The target is an anti-anti-sigma regulatory factor from Streptomyces.

Target sequence: MNHHYRLTPHLVVVLEDVVDIGNVHEVQRWMCAVARTGEHRSVVADVRSPLLTSTALHMLFAFQGVVNDEGRSLSLLVRHPLALKVLRLTDLHAAFHLVPALPEPLGAAKVRGWG

Starting nanobody, numbered sequentially along the chain: QVQLVESGGGLVQAGGSLRLSCAVSGRTYNIFAMGWFRQAPGKEREFVATILWFSGRPLYADSVKGRFTISRDTAKNMVFLQMNSLKIEDTALYYCAVMGGPDLDSQRSPSGYKYWGQGTQVTVSS

A model of the two together, with the target as the first chain:
Amino acid sequence: MNHHYRLTPHLVVVLEDVVDIGNVHEVQRWMCAVARTGEHRSVVADVRSPLLTSTALHMLFAFQGVVNDEGRSLSLLVRHPLALKVLRLTDLHAAFHLVPALPEPLGAAKVRGWG
Amino acid sequence: QVQLVESGGGLVQAGGSLRLSCAVSGRTYNIFAMGWFRQAPGKEREFVATILWFSGRPLYADSVKGRFTISRDTAKNMVFLQMNSLKIEDTALYYCAVMGGPDLDSQRSPSGYKYWGQGTQVTVSS
């Protein structure tokens, strides 16, 4: 269920599954492999899973380090409101660049605001 | 490898001030927090202060609140501890340390920090 797609100039990596100790290495390896196939300066992690575990957060922080080391940026979109609230209450939001929605594609006209 | 070097320790009279510095070198892109700990002879290493790297939000041990100020320079990968109104009981070996991941419930514990400096001695005399 995890997948990726291009939203030029962004690479979007979608995390559908809950990441925990049972799958974290496989997920991290996949994210790194996907990031290596593109030259995008901006990566968006679209976190759709209902639960952000401590393991997932360590993995995302490590992945951010890899992306930043290559001169690229990582943005984090957290879909579930409770997960986002926990990040803000624990001050973890300061460690990531959180975005409220997927970015607009290049060349898109300015239209109605996204929530 | 991450390397930490403390400086600024020394001998000072009670009521005096010192400023400790810690420079971080090596692969430093993955700093979550930096902290200061201290160890007096015969005692366990104790928490003094920590600072979240990206937000700059500090956290202090009760024994140093209002007297010590932690700060950081993210461009130079440095952390500082301004120590004012020093007391004899502040005498200790002071260590800086790096937390490499978001382990917020271990911010006050040595176990939350992976990389450590060699320490710098602070001696407060009457």
């Amino acid at each position: 269920m995890n997948h990726h797609y291009r939203l030029t100039p962004h690479l979007v990596v979608v995390l559908e599954d809950v990441v925990d100790i049972g799958n974290v290495h496989e997920v991290q390896r996949w994210m790194c492999a996907v990031a290596r196939t593109g030259e995008h300066r901006s990566v968006v992690a679209d976190v759709r899973s209902p639960l952000l575990t401590s393991t997932a957060l360590h993995m995302l922080f490590a992945f951010q380090g890899v992306v930043n080391d290559e001169g690229r940026s990582l943005s984090l979109l957290v879909r579930h409101p409770l997960a986002l609230k926990v990040l803000r209450l624990t001050d973890l939001h300061a460690a990531f660049h959180l975005v409220p929605a997927l970015p607009e594609p290049l060349g898109a006209a300015k239209v109605r605001g996204w929530g | 490898q991450v390397q930490l070097v403390e400086s600024g320790g020394g001998l000072v009279q009670a009521g005096g001030s010192l400023r400790l510095s810690c420079a971080v070198s090596g692969r430093t892109y993955n700093i979550f927090a930096m902290g200061w700990f201290r160890q007096a002879p015969g005692k366990e290493r104790e928490f003094v202060a920590t600072i979240l790297w990206f937000s700059g939000r500090p956290l202090y041990a009760d024994s140093v609140k209002g007297r010590f100020t932690i700060s950081r320079d993210t461009a130079k990968n440095m952390v500082f501890l301004q120590m004012n109104s020093l007391k004899i009981e502040d005498t200790a070996l002071y260590y800086c340390a790096v937390m490499g991941g978001p382990d917020l419930d271990s911010q006050r514990s040595p176990s939350g920090y992976k990389y450590w400096g060699q320490g710098t001695q602070v001696t407060v005399s009457s």

Every structure described here, and every gain or loss in binding, was computed rather than measured.

The first candidate combined Asn30Thr, Ser55Tyr and Gly100Ile, and its predicted hold on the target was looser. In the starting design, the binder's Asn30 (CDR1) packed against target Phe61, its Gly100 (CDR3) grazed the same ring, and its Ser55 (CDR2) hydrogen-bonded to target Asp91. All three replacements added carbon at the interface, but the candidate had no reliable placement, and none could be blamed individually.

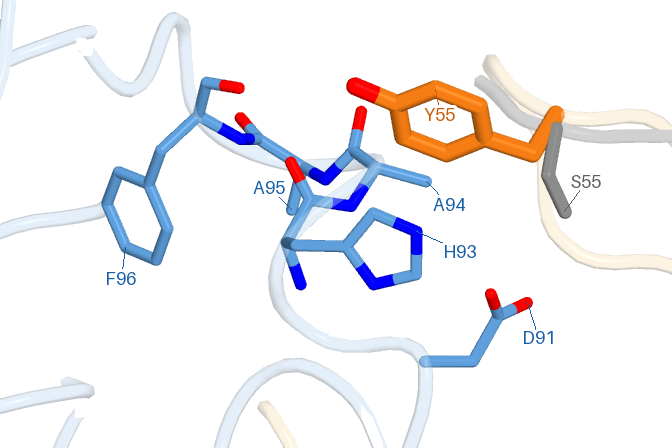
Ser55Tyr overlaid on the baseline pose near target Asp91 and Ala94, with the old side chain gray, the new one orange and target residues blue. Only one of the repeated predictions is pictured each time, with dashes for its possible hydrogen bonds; the text follows the consensus of the predictions, so the two can differ.

When Asn30Leu, Phe32Leu and Ser55Lys were introduced into the baseline, predicted binding declined. The binder's Phe32, in CDR1, had rested on a hydrophobic patch formed by target Phe61, Leu92 and Ala95, and leucine offered less surface to cover it. Lysine could in principle have paired with target Asp91, but no dependable pose emerged to show such a contact.

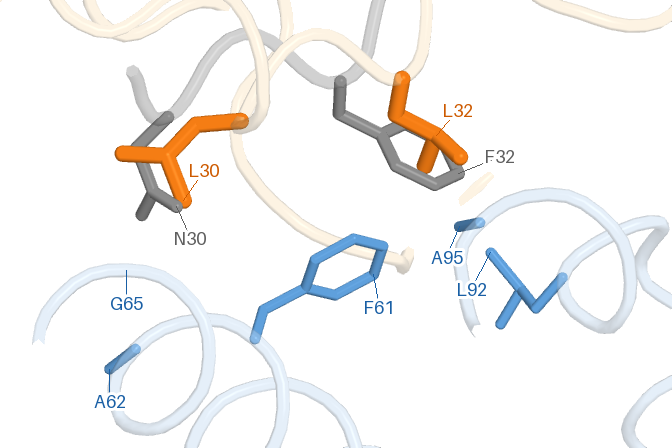
Phe32Leu and Asn30Leu near target Phe61, Gly65, Leu92 and Ala95.

Together, Phe32Ser, Leu52Asp and Phe54Leu hurt predicted binding and left the binder's position uncertain. They removed two aromatic rings, including that of CDR2's Phe54, which had packed on target Phe61, Ala94 and Ala95. They also put a negative charge where the binder's Leu52 had touched the negatively charged target Asp91. Lost packing and charge repulsion were both plausible causes.

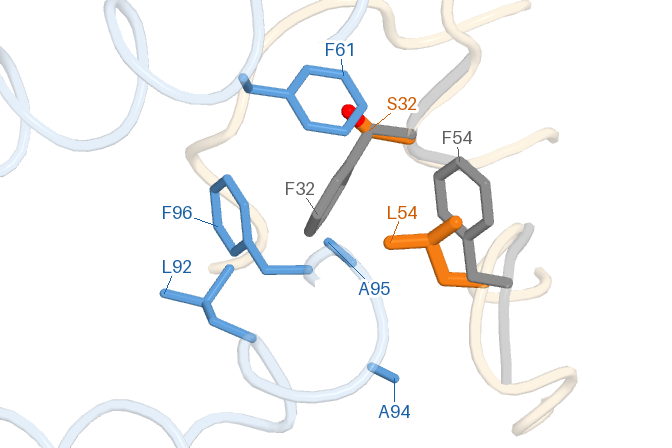
Phe54Leu and Phe32Ser overlaid on the baseline pose near target Phe61, Leu92, Ala94 and Ala95.

Tyr29Phe amounted to a downgrade in predicted binding. It removed only a hydroxyl from a CDR1 residue that had no consistent contact with the target, yet the complex could no longer be modelled with confidence. The contacts did not explain this.

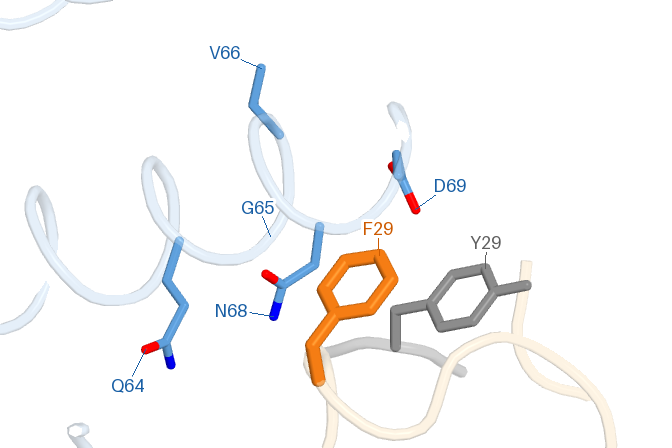
Tyr29Phe near target Gly65, Asn68 and Asp69.

The next candidate carried Asn30Gly alone, and its computed grip was looser, with no settled binding position. Glycine left no side chain to meet target Phe61 and allowed the backbone more freedom. Either effect could have unsettled CDR1.

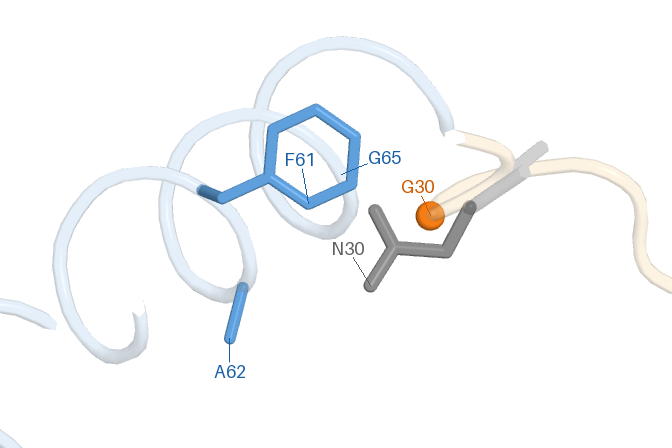
Asn30Gly beside target Phe61, Ala62 and Gly65.

With Ser55Gly in the baseline, predicted binding declined and the docking became unreliable. The substitution deleted the hydroxyl of a residue that had hydrogen-bonded to target Asp91. A small donor suits a carboxylate, and this single change suggested that the serine's bond was worth keeping.

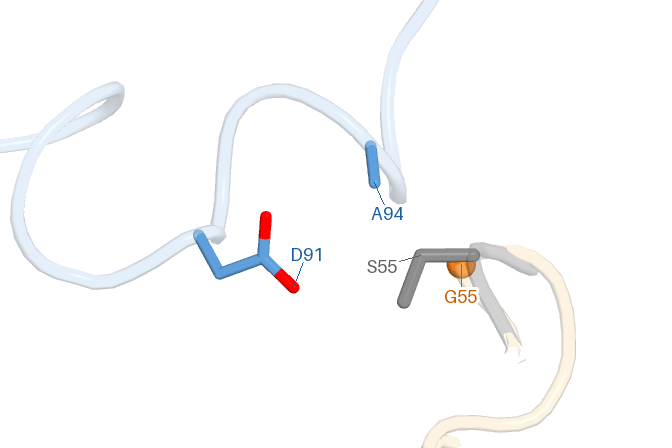
Ser55Gly overlaid on the baseline pose near target Asp91 and Ala94.

The Phe54Tyr substitution hurt predicted binding. The ring that had packed on target Phe61, Ala94 and Ala95 was retained, but it now carried a hydroxyl, and no trustworthy pose was found. That nonpolar patch may have lacked either the room or a hydrogen-bonding partner for the extra group.

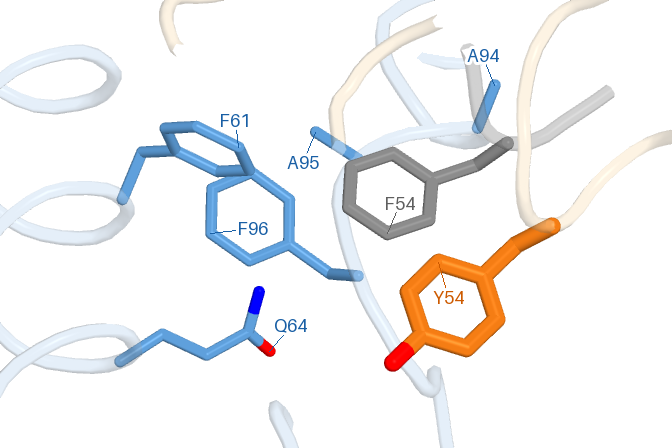
Phe54Tyr near target Phe61, Gln64, Ala94 and Ala95.

Asn30Phe was a predicted upgrade to binding, and this candidate became the baseline. Where asparagine had touched target Phe61, the new ring lay against target Gly65. Glycine exposes the backbone, offering a surface that a flat ring can approach closely, which may explain the benefit. The binder's Tyr29 also gained packing on target Asn68, while its Phe32 lost contact with target Ala95.

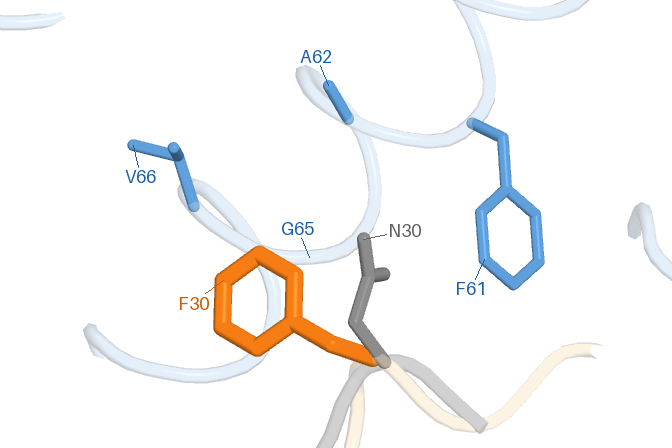
Asn30Phe near target Phe61, Ala62, Gly65 and Val66.

The following candidate added Leu52Arg, and its predicted hold was looser. Leucine had only brushed target Asp91 in this baseline, whereas arginine formed a salt bridge with it and a hydrogen bond to the backbone of target Thr90. However, the whole binder shifted. Its Phe30 gained packing on target His58, Phe61 and Leu92, but its Arg27 lost a salt bridge to target Asp69, and its Tyr29 left target Asn68 and Asp69. The attractive new contacts apparently did not repay those losses.

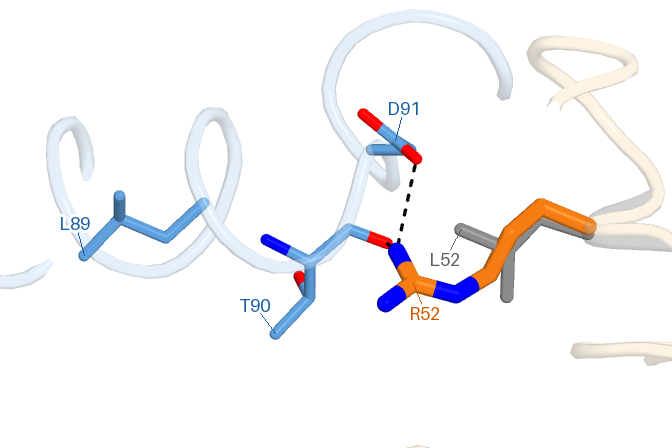
Leu52Arg, with the two designs superimposed, near target Leu89, Thr90 and Asp91.

When Gly101Leu was introduced, predicted binding declined sharply, and the binder found no convincing placement. This CDR3 glycine had lightly touched target His58 and Phe61. Leucine may have crowded that helix, or the loop may have needed a backbone shape that glycine adopts more easily.

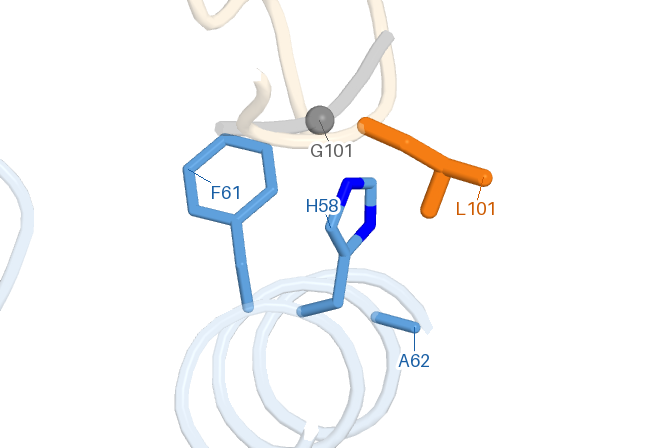
Gly101Leu beside target His58, Phe61 and Ala62.

The Gly100Thr substitution helped predicted binding and was carried forward. Like glycine, threonine only grazed target Phe61, and the contact gained lay elsewhere, with the binder's Leu52 packing on target Asp91 again. Threonine may have steadied CDR3, although the contacts gave no direct explanation.

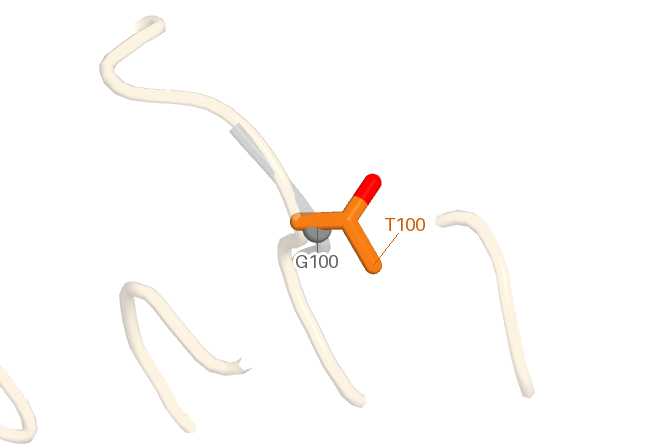
Gly100Thr, with no target residue close enough to be drawn.

Phe54Asp was a large downgrade in computed binding, with no credible bound arrangement. It replaced the ring on target Phe61, Ala94 and Ala95 with a short, charged side chain. Aspartate is costly to bury and covers little hydrophobic surface, so it was probably a poor match on both counts.

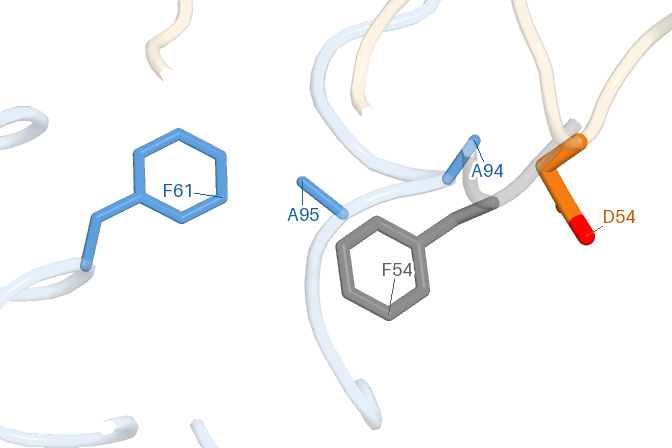
Phe54Asp near target Phe61, Ala94 and Ala95.

Leu52Arg was then tried on the baseline containing Thr100, and the predicted hold was far looser. Leucine's packing on target Asp91 was given up, and this time no reliable pose showed a salt bridge in return. An opposite charge nearby was evidently not enough to make arginine useful on its own.

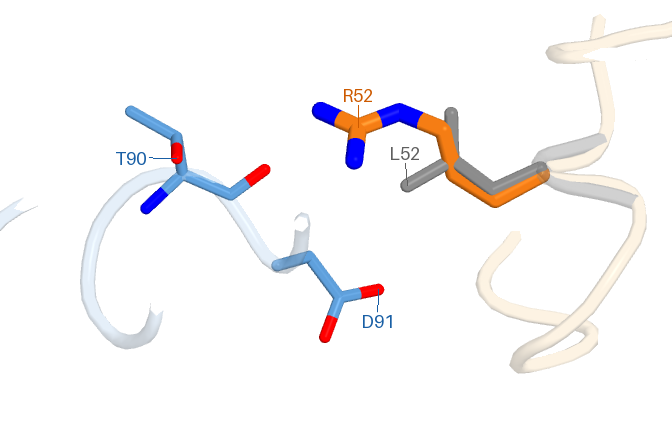
Leu52Arg overlaid on the baseline pose near target Thr90 and Asp91.

When Tyr29Asn, Phe30Ile and Pro102Thr went in together, predicted binding fell steeply. The binder's Tyr29 had packed on target Asn68 and Asp69, its Phe30 on target Gly65 and Val66, and its CDR3 Pro102 on target Leu57, His58 and Phe61. Two rings and a rigid proline were lost at once. The resulting complex was too uncertain to interpret, and their separate costs were unknown.

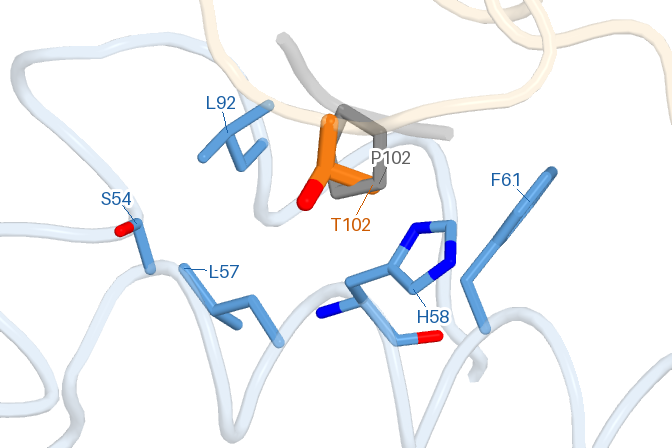
Pro102Thr near target Leu57, His58, Phe61 and Leu92.

Pro102Ile alone hurt predicted binding badly, leaving no well-defined pose. Proline had fitted against the target helix at Leu57, His58 and Phe61 while restraining the CDR3 backbone. Isoleucine kept the position hydrophobic, but its branched shape may not have fitted with the rest of this baseline unchanged.

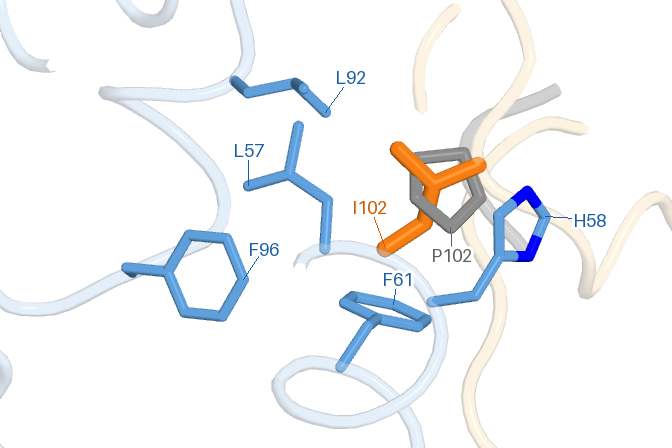
Pro102Ile overlaid on the baseline pose near target Leu57, His58, Phe61 and Leu92.

Phe54Gly counted as a large predicted downgrade. It removed the entire side chain that had covered target Phe61, Ala94 and Ala95, and the binder could not be placed with any assurance. Alongside the tyrosine and aspartate results, this suggested that the patch called for a large, wholly nonpolar side chain.

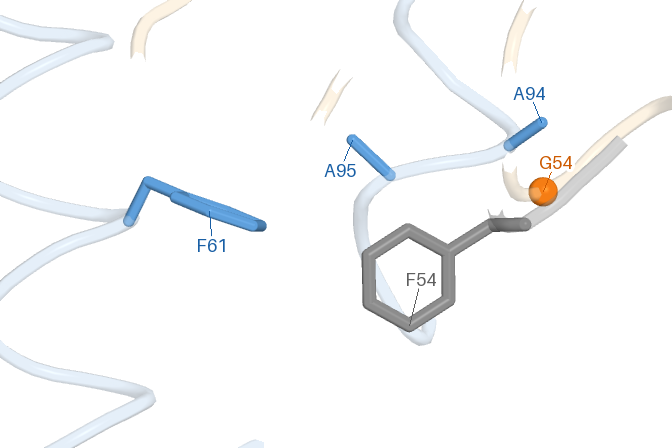
Phe54Gly near target Phe61, Ala94 and Ala95.

Another candidate combined Leu52Arg, Pro102Ile and Ser106Asn. Its predicted hold was tighter, and it became the baseline. The binder's Arg52 kept the packing on target Asp91, added a salt bridge to it, and hydrogen-bonded to the backbone of target Leu89 and Thr90. Its Ile102 retained proline's contacts with target Leu57 and His58 but exchanged target Phe61 for Thr90 and Leu92. Position 106, in CDR3, made no lasting target contact as either serine or asparagine.

The binder also shifted, much as it had with the first Leu52Arg candidate. Its Phe30 moved onto target His58, Phe61 and Leu92, while its Arg27 and Tyr29 gave up their contacts around target Asn68 and Asp69. Leu52Arg and Pro102Ile had each been strongly unfavorable alone on the same baseline, so the gain depended on the combination. Perhaps isoleucine suited the position that arginine encouraged, but Ser106Asn was never tested separately and could also have contributed.

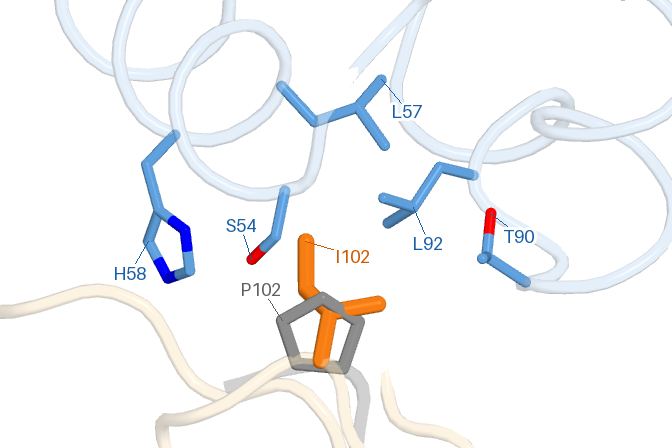
Pro102Ile, with the two designs superimposed, near target Leu57, His58, Thr90 and Leu92.

When Arg57Gly, Thr100Val and Leu104Asp were introduced, predicted binding declined sharply and no secure pose remained. The binder's Arg57, in CDR2, had formed a salt bridge with target Asp91, which glycine could not make. Its Leu104, in CDR3, had packed on target Leu89 and Thr90, a poor setting for aspartate's charge. Its Thr100 had hydrogen-bonded to target His58 through backbone, a bond valine might have preserved. The first two losses looked likelier causes, but none was isolated.

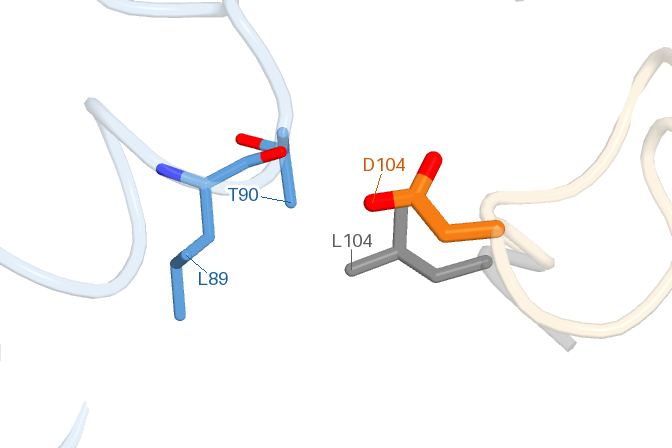
Leu104Asp overlaid on the baseline pose near target Leu89 and Thr90.

The best design overall carried Asn30Phe, Leu52Arg, Gly100Thr, Pro102Ile and Ser106Asn. It was predicted to bind far better than the starting nanobody, with moderate confidence in its modelled interface.

Final sequence: QVQLVESGGGLVQAGGSLRLSCAVSGRTYFIFAMGWFRQAPGKEREFVATIRWFSGRPLYADSVKGRFTISRDTAKNMVFLQMNSLKIEDTALYYCAVMTGIDLDNQRSPSGYKYWGQGTQVTVSS

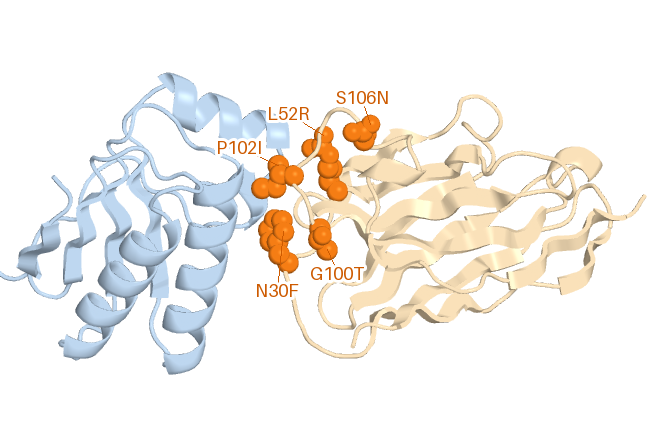
The whole final complex, with the target pale blue, the binder pale orange and the side chains that differ from the start shown as orange spheres.

Overall, the predictions favored hydrophobic cover for the target's helical surface. The binder's Phe54 lay on target Phe61, Leu92, Ala94 and Ala95, and every replacement tried there was unfavorable. Its Phe30 covered target His58, Phe61 and Leu92, and its Phe32 met target Thr90 and Leu92. In CDR3, nonpolar Ile102 and Leu104 extended this cover to target Leu57 and Leu89. The support for Phe32 and Leu104 was less direct, since they were changed only in groups.

At the target's loop residue Asp91, the predictions favored hydrogen-bond donors and positive charge, supplied by the binder's Ser55, Arg57 and Arg52. Arginine at 52 and isoleucine at 102 were favored only as a set with Asn106, and without that set leucine and proline did better. Near target His58, the preferred CDR3 had threonine at 100 and glycine at 101.

The substitutions to avoid, by these predictions, were those that removed or added polarity to the binder's Phe54 ring, stripped the side chain from position 30 or 55, put bulk at 101, or took the hydroxyl from Tyr29. Acidic residues at binder positions 52 and 104 also looked unsuitable, though they appeared only alongside other changes.